# Editing a nanobody against a DUF6894 protein

The surface covered by this nanobody combined a helix bearing leucine and methionine side chains with a neighboring strand and loops rich in acidic residues. It belonged to a DUF6894 domain-containing protein from Alphaproteobacteria.

Target sequence: MPRFFIDSDDGNLHVHDDEGQDFPDAESARRLATAMLPDMAREKVASGDPSTFLVQVRDEAGVTLYQGTLSFVGAWRDPAASA

Starting nanobody: EVQLLESGGGLVQPGGSLRLSCAASGFPVRMYAMSWVRQAPGKGPEWVSGIQGLGGETYYADSVQGRFTISRDNSKNTLYLQMNSLRAEDTAVYYCARHRGYYDDDSLSLESIRSRGQGTLVTVSS

This is the structural model for those sequences.
Amino acid sequence: MPRFFIDSDDGNLHVHDDEGQDFPDAESARRLATAMLPDMAREKVASGDPSTFLVQVRDEAGVTLYQGTLSFVGAWRDPAASA
Amino acid sequence: EVQLLESGGGLVQPGGSLRLSCAASGFPVRMYAMSWVRQAPGKGPEWVSGIQGLGGETYYADSVQGRFTISRDNSKNTLYLQMNSLRAEDTAVYYCARHRGYYDDDSLSLESIRSRGQGTLVTVSS
């Protein structure tokens, strides 16, 4: 099976994947990488702070094949605001 | 470089509690199956508890079920083992271990371990 490397950044910790994992194909690696985005968000978004979560999939040659980003920005609205 | 550093071992009385920590580097713990393995003096290694990669399902050996809790903090890249109701037979060196990963089709077994730390000694003595 081909080997892919999944890097991640939750805004607090950047993890570079030095060893990688074997996957049936790049789509399987991509699916795992994108599933990390909601996992990171579940841990951090309740704080209410702006957050940006990043994942990427690299092949054995070091080429980035896929990059996913999930961002959260929340703000209080002025209740007196005009329409 | 993959590195695993265990801490939190010590001497405790029967019925007591300890929390072991394993600081990991060189890989994201959220993607890998991880385990705690122990080795009592004069005995072979014994698998204690494991946590799967993404999704984090946990598993326990029968001997520790209901007393030990495996967990991790993915933002600190750290694995934990909370040990309660400790018994003399829990005395061992405890090792943090990383398996081959989510797609390597490995059960949480001693044979699928790719890396482990230096261990931390837990002594349960009355």
């Amino acid at each position: 099976m081909p080997r892919f490397f999944i890097d991640s950044d939750d805004g607090n910790l950047h993890v570079h994947d030095d060893e990688g994992q074997d996957f049936p194909d790049a789509e399987s690696a991509r699916r795992l990488a994108t599933a990390m985005l909601p996992d990171m968000a579940r841990e951090k978004v309740a704080s209410g702070d702006p957050s940006t979560f990043l994942v990427q999939v690299r092949d054995e040659a070091g080429v980035t094949l896929y990059q996913g980003t999930l961002s959260f920005v929340g703000a209080w609205r002025d209740p007196a605001a005009s329409a | 470089e993959v590195q695993l550093l265990e801490s939190g071992g010590g001497l405790v009385q029967p019925g007591g509690s300890l929390r072991l920590s394993c600081a990991a580097s060189g890989f994201p713990v959220r993607m890998y199956a991880m385990s705690w393995v122990r080795q009592a003096p004069g005995k072979g290694p014994e698998w204690v508890s494991g946590i799967q990669g993404l999704g984090g399902e946990t598993y326990y050996a029968d001997s520790v079920q209901g007393r030990f809790t495996i967990s991790r903090d993915n933002s600190k890249n750290t694995l934990y083992l909370q040990m309660n109701s400790l018994r003399a037979e829990d005395t061992a060196v405890y090792y943090c271990a990383r398996h081959r990963g989510y797609y390597d089709d490995d059960s949480l077994s001693l044979e699928s371990i790719r890396s482990r730390g230096q261990g931390t000694l837990v002594t349960v003595s009355s």

Initially, the binder's first recognition loop, CDR1, lay against target Val15, Met36 and Met40. CDR2 met the target helix at Ala35 and Asp39, while CDR3 reached target Glu19, Gln21, Phe23 and Pro24.

All structures and binding outcomes here were computed, with none measured experimentally. Each candidate was built on and compared with the baseline, the best design up to that point. All edits were to the binder.

## Pro28Arg + Arg30Leu + Gly101Tyr

Pro28Arg + Arg30Leu + Gly101Tyr was predicted to stabilize the complex and became the baseline. Proline had rested on target Val15. Arg28 kept that contact, reached target Met40, formed a salt bridge with target Asp10, and hydrogen-bonded to target Ser8 and the Leu13 backbone. Its long chain and positive tip plausibly suited this partly greasy, partly acidic patch. Leu30 gave up salt bridges to target Asp39 and Glu43 but still lay against the helix, and Tyr101 packed against target Gln21. No edit could be credited individually.

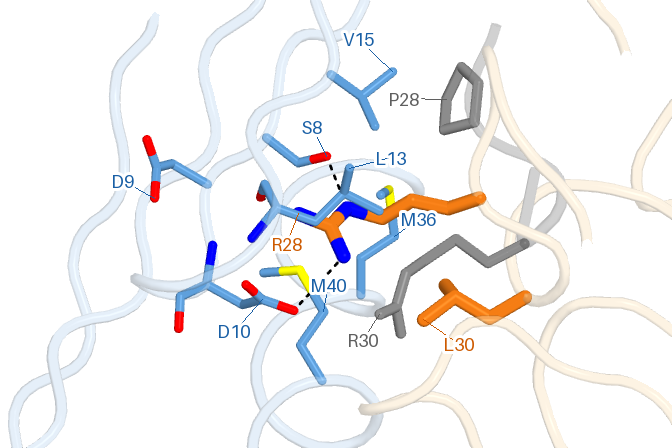
Pro28Arg + Arg30Leu, with old side chains in gray, new ones in orange, and target residues including Ser8, Asp10, Val15 and Met36 in blue. Only one of the repeated predictions is pictured each time, with dashes for its possible hydrogen bonds; some don't hold up in repeat predictions, and the text doesn't count them.

## Arg28Val + Leu54Thr + Arg98Tyr

With Arg28Val + Leu54Thr + Arg98Tyr, predicted binding was weaker. Val28 touched target Val15 and Met36 but lacked arginine's polar bonds, Thr54 lost target Leu32 and Ala35, and Tyr98 replaced a salt bridge to target Glu19 with a hydrogen bond. The binder shifted and its Arg114 paired with that glutamate, apparently without making up the losses.

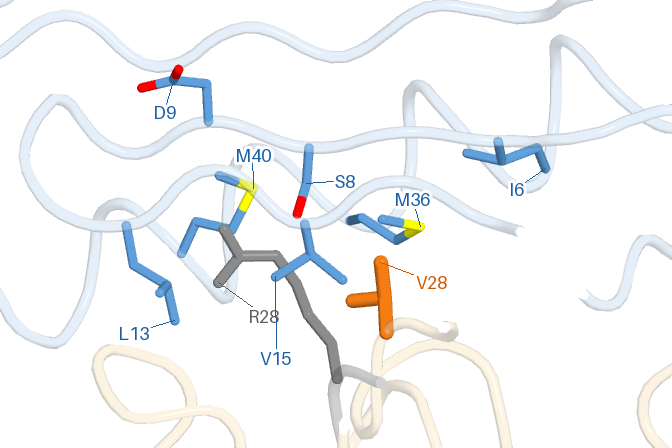
Arg28Val beside target Ser8, Leu13, Val15, Met36 and Met40.

## Leu54Tyr

Leu54Tyr weakened the modelled interaction. Leucine in CDR2 had fitted against target Leu32, Ala35 and Met36, whereas tyrosine retained only the alanine contact. The larger, rigid ring probably matched this helix face less well.

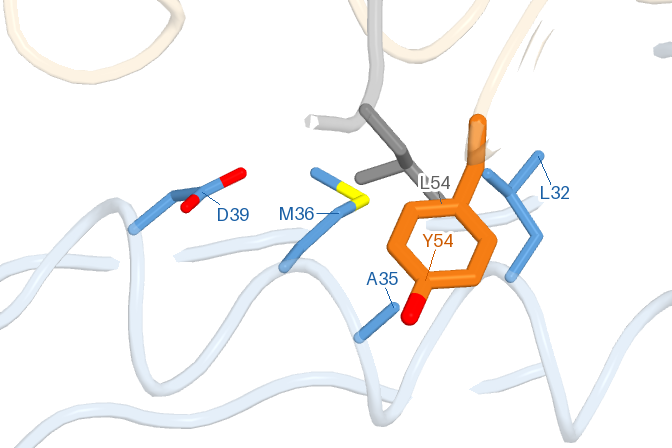
Leu54Tyr with target Leu32, Ala35, Met36 and Asp39.

## Met31Phe + Asp106Gly + Ser107Asp

Met31Phe + Asp106Gly + Ser107Asp gave stronger predicted binding, and all three edits were carried forward. Met31 in CDR1 had contacted target Ile6 and Met36. In a shifted pose, Phe31 lay across target Met36, Asp39 and Met40. Aromatic rings often pack well against methionine, but the other edits could have contributed by reshaping CDR3, although neither position had a lasting target contact.

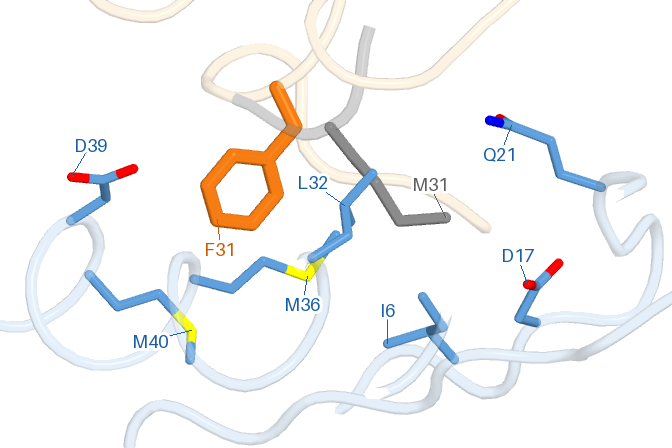
Met31Phe among target Ile6, Met36, Asp39 and Met40.

## Phe31Tyr + Tyr101His + Tyr103Asp

Phe31Tyr + Tyr101His + Tyr103Asp was predicted to destabilize the complex greatly. In the baseline, Phe31 had covered the target methionines, while Tyr103 had touched target Leu32 and hydrogen-bonded to target Asp39. The candidate could not be placed reliably, so its contacts offered no explanation.

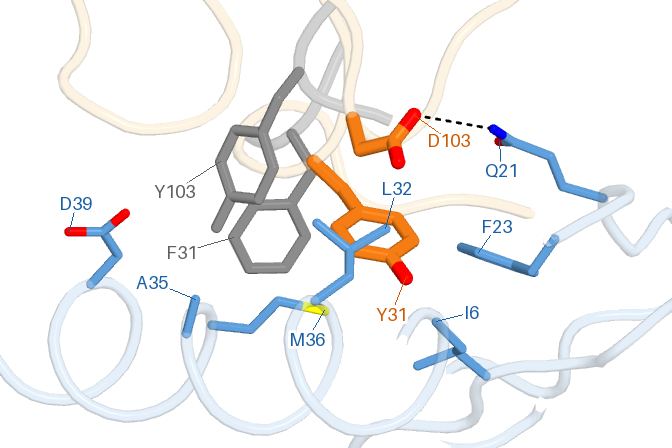
Phe31Tyr + Tyr103Asp with target Leu32, Met36 and Asp39.

## Gln52Phe + Tyr101His + Tyr103Asp

After Gln52Phe + Tyr101His + Tyr103Asp, the modelled interaction got weaker. The binder moved, and His101 gained packing and a backbone hydrogen bond at target Asp22. Asp103, however, lost tyrosine's hold on target Leu32 and Asp39, which may have outweighed that gain. Position 52 made no consistent contact before or after.

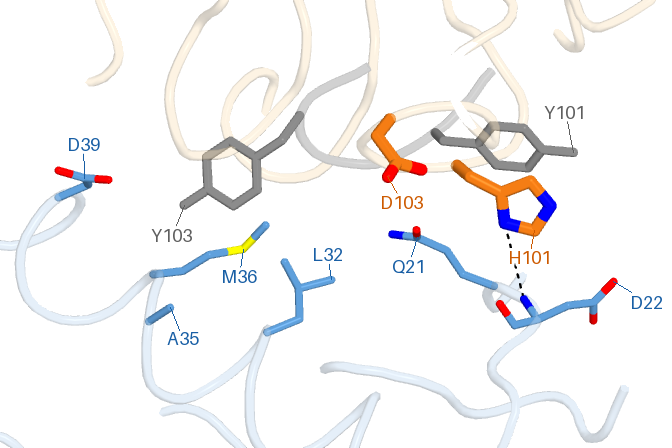
Tyr101His + Tyr103Asp with target Gln21, Asp22, Leu32 and Asp39.

## Arg28Pro + Glu57Pro + Glu111Asp

Arg28Pro + Glu57Pro + Glu111Asp made predicted binding far weaker, and no trustworthy pose emerged. Neither binder glutamate had steadily engaged the target, so losing arginine's bonds to target Ser8, Asp10 and Leu13 was the likeliest cause. Proline restricts the backbone and might also have distorted CDR2 at position 57.

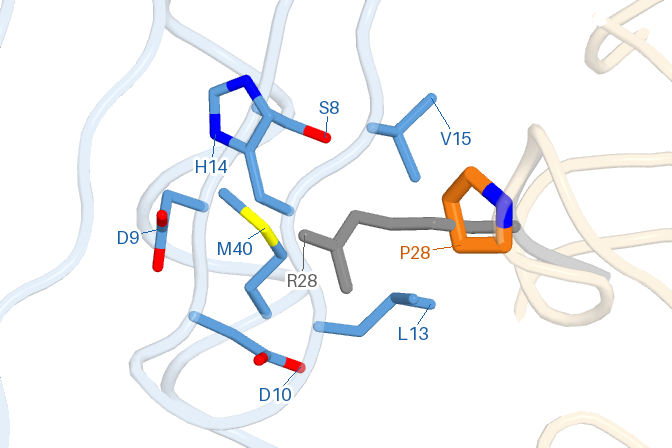
Arg28Pro, overlaid on the earlier design's pose, near target Ser8, Asp10, Leu13 and Val15.

## Phe31Leu + Leu54Arg + Tyr103Val

Phe31Leu + Leu54Arg + Tyr103Val sharply weakened the modelled interaction. Leu31 kept only target Met36, and Val103 kept target Leu32 but could not hydrogen-bond to target Asp39. Arg54 formed a salt bridge with that aspartate, yet this apparently could not offset replacing the aromatic rings with smaller side chains.

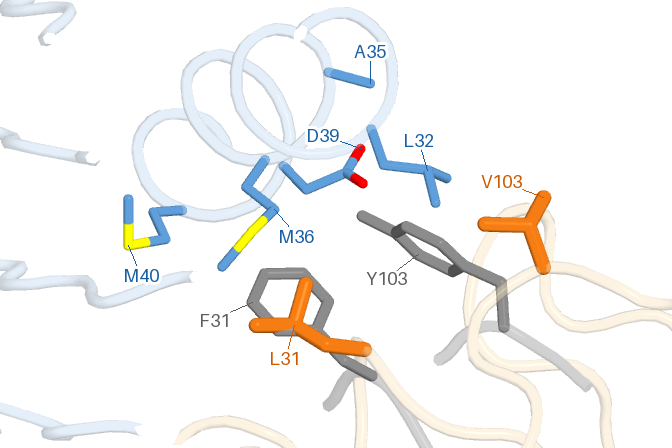
Phe31Leu + Tyr103Val beside target Leu32, Met36, Asp39 and Met40.

## Leu54Gly

Leu54Gly was predicted to stabilize the complex and joined the baseline. Leucine had leaned on target Asp39, whereas glycine made a backbone hydrogen bond to target Arg42. Elsewhere, Leu30 gained contact with target Asp39 and Met40, and Tyr102 with target Ile6. Removing the side chain probably let the loops settle closer.

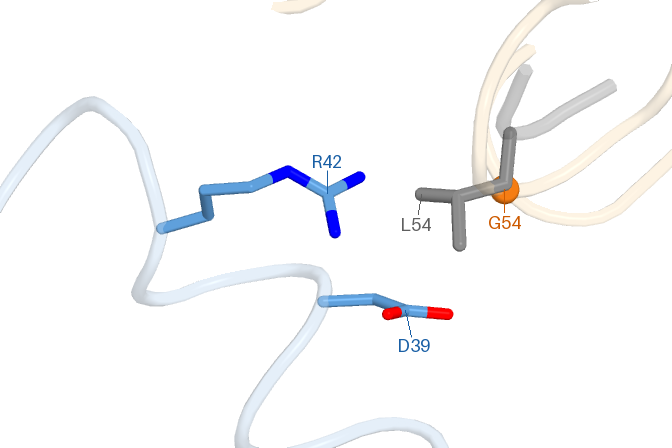
Leu54Gly near target Asp39 and Arg42.

## Tyr103Asp

With Tyr103Asp alone, predicted binding was much weaker. Tyrosine had covered target Leu32 and Met36 while hydrogen-bonding to target Asp39. Aspartate kept none of this, and neighboring Tyr102 also lost contacts with target Ile6, Asp17 and Gln21. A short, negative side chain seemed ill suited to a hydrophobic patch bordered by another acid.

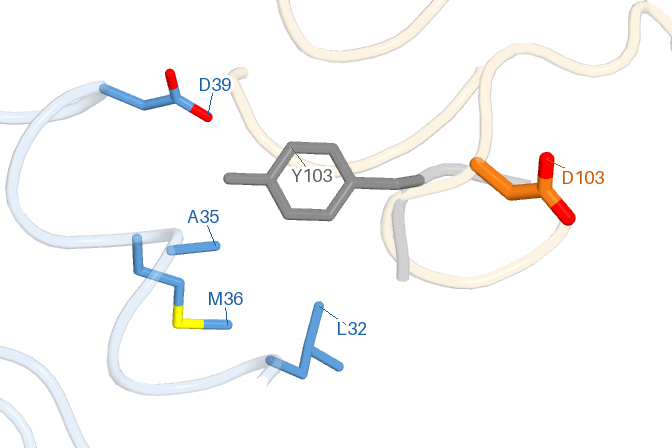
Tyr103Asp with target Leu32, Ala35, Met36 and Asp39.

## Phe27Leu + Phe31Tyr + Tyr102His

Phe27Leu + Phe31Tyr + Tyr102His was predicted to destabilize the complex substantially. Tyr102 had nestled among target Ile6, Gln21, Leu32 and Met36 and hydrogen-bonded to target Asp17. The smaller histidine held only the glutamine, a likely source of the decline. Tyr31 also exchanged target Met40 for Leu32, while position 27 stayed peripheral.

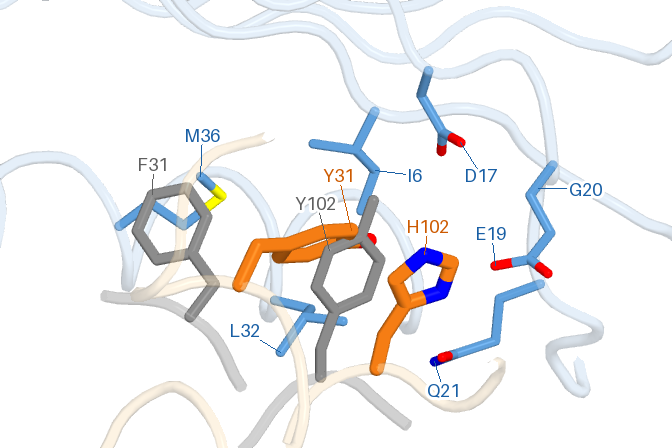
Phe31Tyr + Tyr102His among target Ile6, Asp17, Gln21, Leu32 and Met36.

## Tyr102Ile

For Tyr102Ile, the modelled interaction got weaker. Isoleucine made no persistent contact, losing both tyrosine's packing and its hydrogen bonds to target Asp17 and Gln21. This isolated edit suggested that hydrophobicity was insufficient without the ring's shape and polar tip.

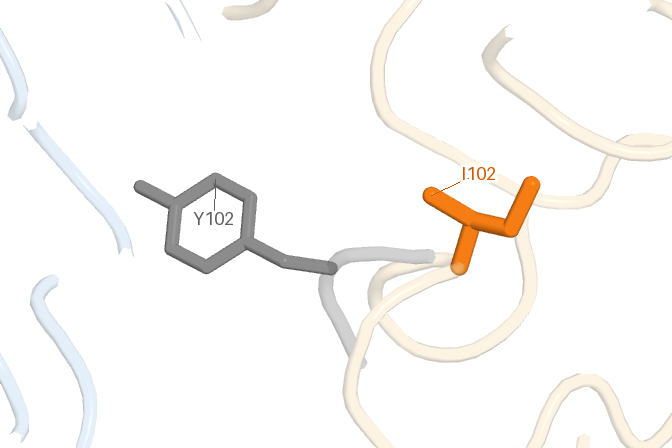
Tyr102Ile, with the old binder superimposed on the new pose and no target residue near enough to draw.

## Gly26Leu + Tyr101Gln + Tyr102Lys

Gly26Leu + Tyr101Gln + Tyr102Lys led to weaker predicted binding. Lys102 formed a salt bridge with target Asp17 and still touched target Met36, but lost target Ile6, Gln21 and Leu32. Gln101 loosened from target Gln21, and Leu26 merely grazed target Val15. The charge pair seemed an incomplete substitute for aromatic packing.

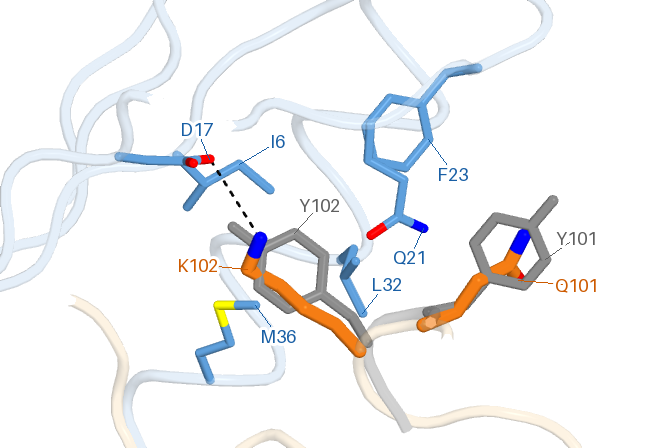
Tyr101Gln + Tyr102Lys with target Ile6, Asp17, Gln21 and Met36.

## Gly26Ile + Phe31Tyr + Tyr102Ala

Under Gly26Ile + Phe31Tyr + Tyr102Ala, the modelled interaction became far weaker. Ala102 only brushed target Gln21 and Leu32. As the pose changed, Tyr31 left the methionines for target Ile6, Gln21 and Leu32, and Tyr103 lost target Met36. Tyr31 thus appeared to fill Tyr102's vacated site at the expense of its own. Ile26 remained marginal.

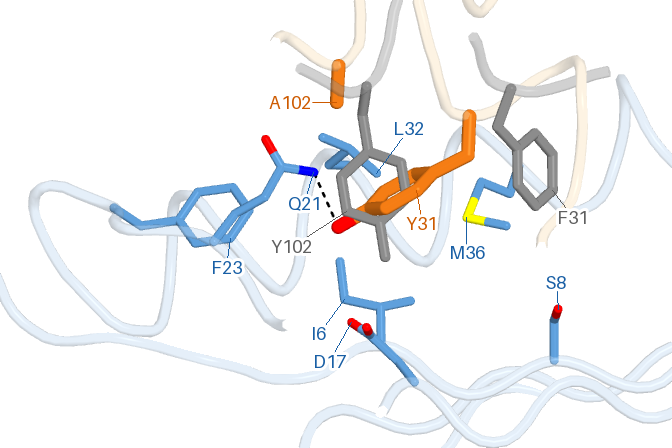
Phe31Tyr + Tyr102Ala beside target Ile6, Gln21, Leu32 and Met36.

## Phe31Tyr + Gly55Ser + Tyr103Asp

Phe31Tyr + Gly55Ser + Tyr103Asp was predicted to destabilize the complex severely. The original rings had both contacted target Met36, and Gly55 had skimmed target Arg42. The new pose was too uncertain to interpret. Because Tyr103Asp had been costly alone, this candidate said little about the other edits.

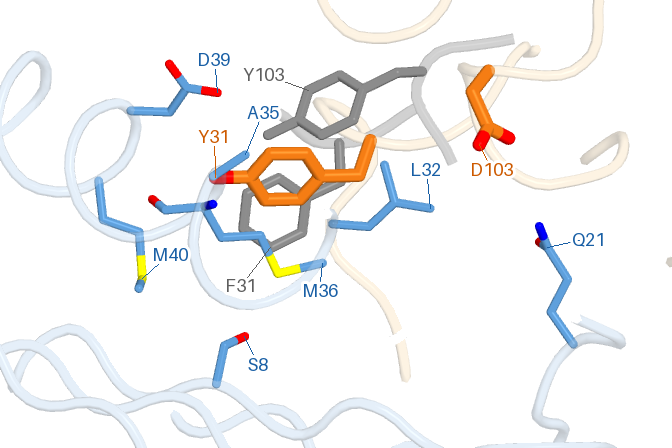
Phe31Tyr + Tyr103Asp with target Leu32, Met36, Asp39 and Met40.

## Gly26Trp + Phe27Ala + Tyr102Asn

Predicted binding for Gly26Trp + Phe27Ala + Tyr102Asn was much weaker. Positions 26 and 27 stayed at the edge of target Val15, while Asn102 scarcely reached target Gln21. Losing tyrosine's packing and hydrogen bonds was the simplest explanation, though CDR1's shape might also have suffered.

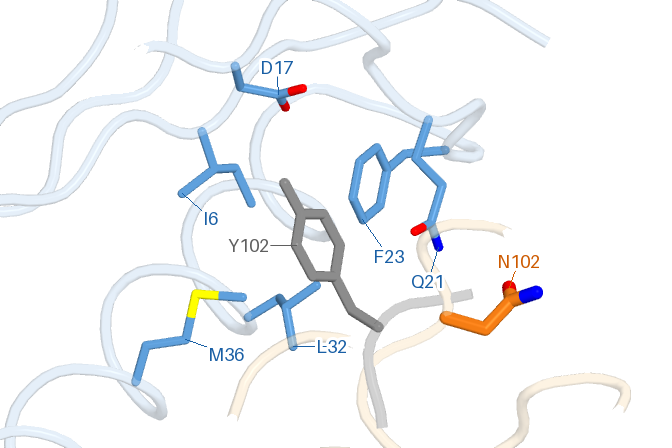
Tyr102Asn with target Ile6, Asp17, Gln21, Leu32 and Met36.

## Gly26Val + Arg28Glu + Tyr103Met

Gly26Val + Arg28Glu + Tyr103Met greatly weakened the modelled interaction and left no dependable pose. Judging only from the baseline, glutamate may have been repelled by target Asp10, arginine's former partner, while methionine lacked tyrosine's hydroxyl for bonding to target Asp39.

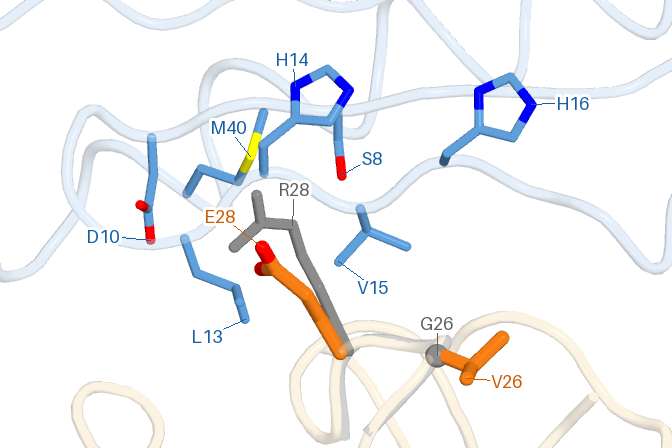
Gly26Val + Arg28Glu, placed on the earlier design's pose, near target Ser8, Asp10, Val15 and His16.

## Leu30Glu + Gly54Thr + Arg100Leu

Leu30Glu + Gly54Thr + Arg100Leu made predicted binding far weaker. Glu30 hardly met target Asp39 and Met40, where leucine had packed, perhaps because the acids repelled each other. Thr54 lost the backbone hydrogen bond to target Arg42, Leu100 lost a glancing contact with target Gln21, and Tyr102 slipped from target Ile6. The separate costs could not be untangled.

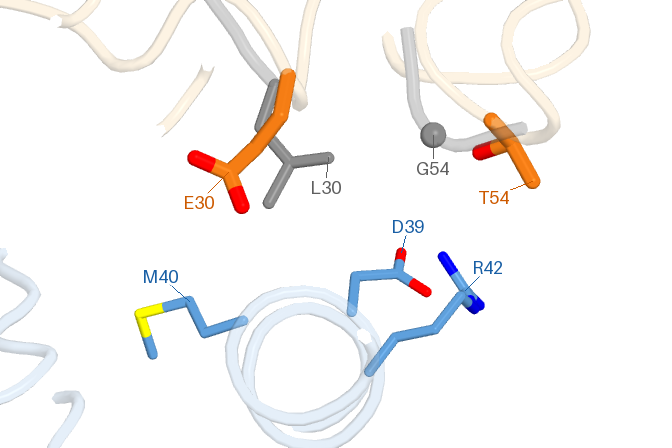
Leu30Glu + Gly54Thr near target Asp39, Met40 and Arg42.

## The resulting design

The best design carried Pro28Arg + Arg30Leu + Met31Phe + Leu54Gly + Gly101Tyr + Asp106Gly + Ser107Asp. Its predicted binding was far stronger than the starting nanobody's, and its interface was modelled with confidence.

Final sequence: EVQLLESGGGLVQPGGSLRLSCAASGFRVLFYAMSWVRQAPGKGPEWVSGIQGGGGETYYADSVQGRFTISRDNSKNTLYLQMNSLRAEDTAVYYCARHRYYYDDGDLSLESIRSRGQGTLVTVSS

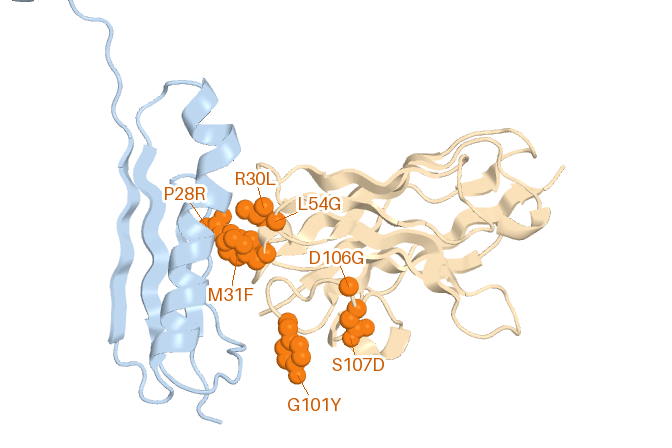
The whole final complex, with the target in pale blue, the binder in pale orange, and side chains that differ from the start as orange spheres.

## What this target wanted from a binder

The predictions favored aromatic coverage of the target's hydrophobic surface, with hydrogen bonds to the acids beside it. Single edits supported tyrosine at binder position 102, spanning target Ile6, Leu32 and Met36 to reach Asp17, and at 103, covering the helix and reaching target Asp39. They also favored glycine at 54, where the backbone could approach target Arg42.

Combined edits pointed, less directly, to arginine at 28 for target Ser8, Asp10 and Leu13, and to leucine at 30 and phenylalanine at 31 for the target methionines. Tyr101 against target Gln21 and Arg98 paired with target Glu19 supplied further contacts.

The predictions argued against bulk at 54, against replacing either tyrosine at 102 or 103, and against acidic side chains at 103 and probably 28 and 30. Tyrosine at 31 appeared only in much poorer candidates, but always alongside the loss of one of those tyrosines. New salt bridges did not rescue candidates that gave up this aromatic packing.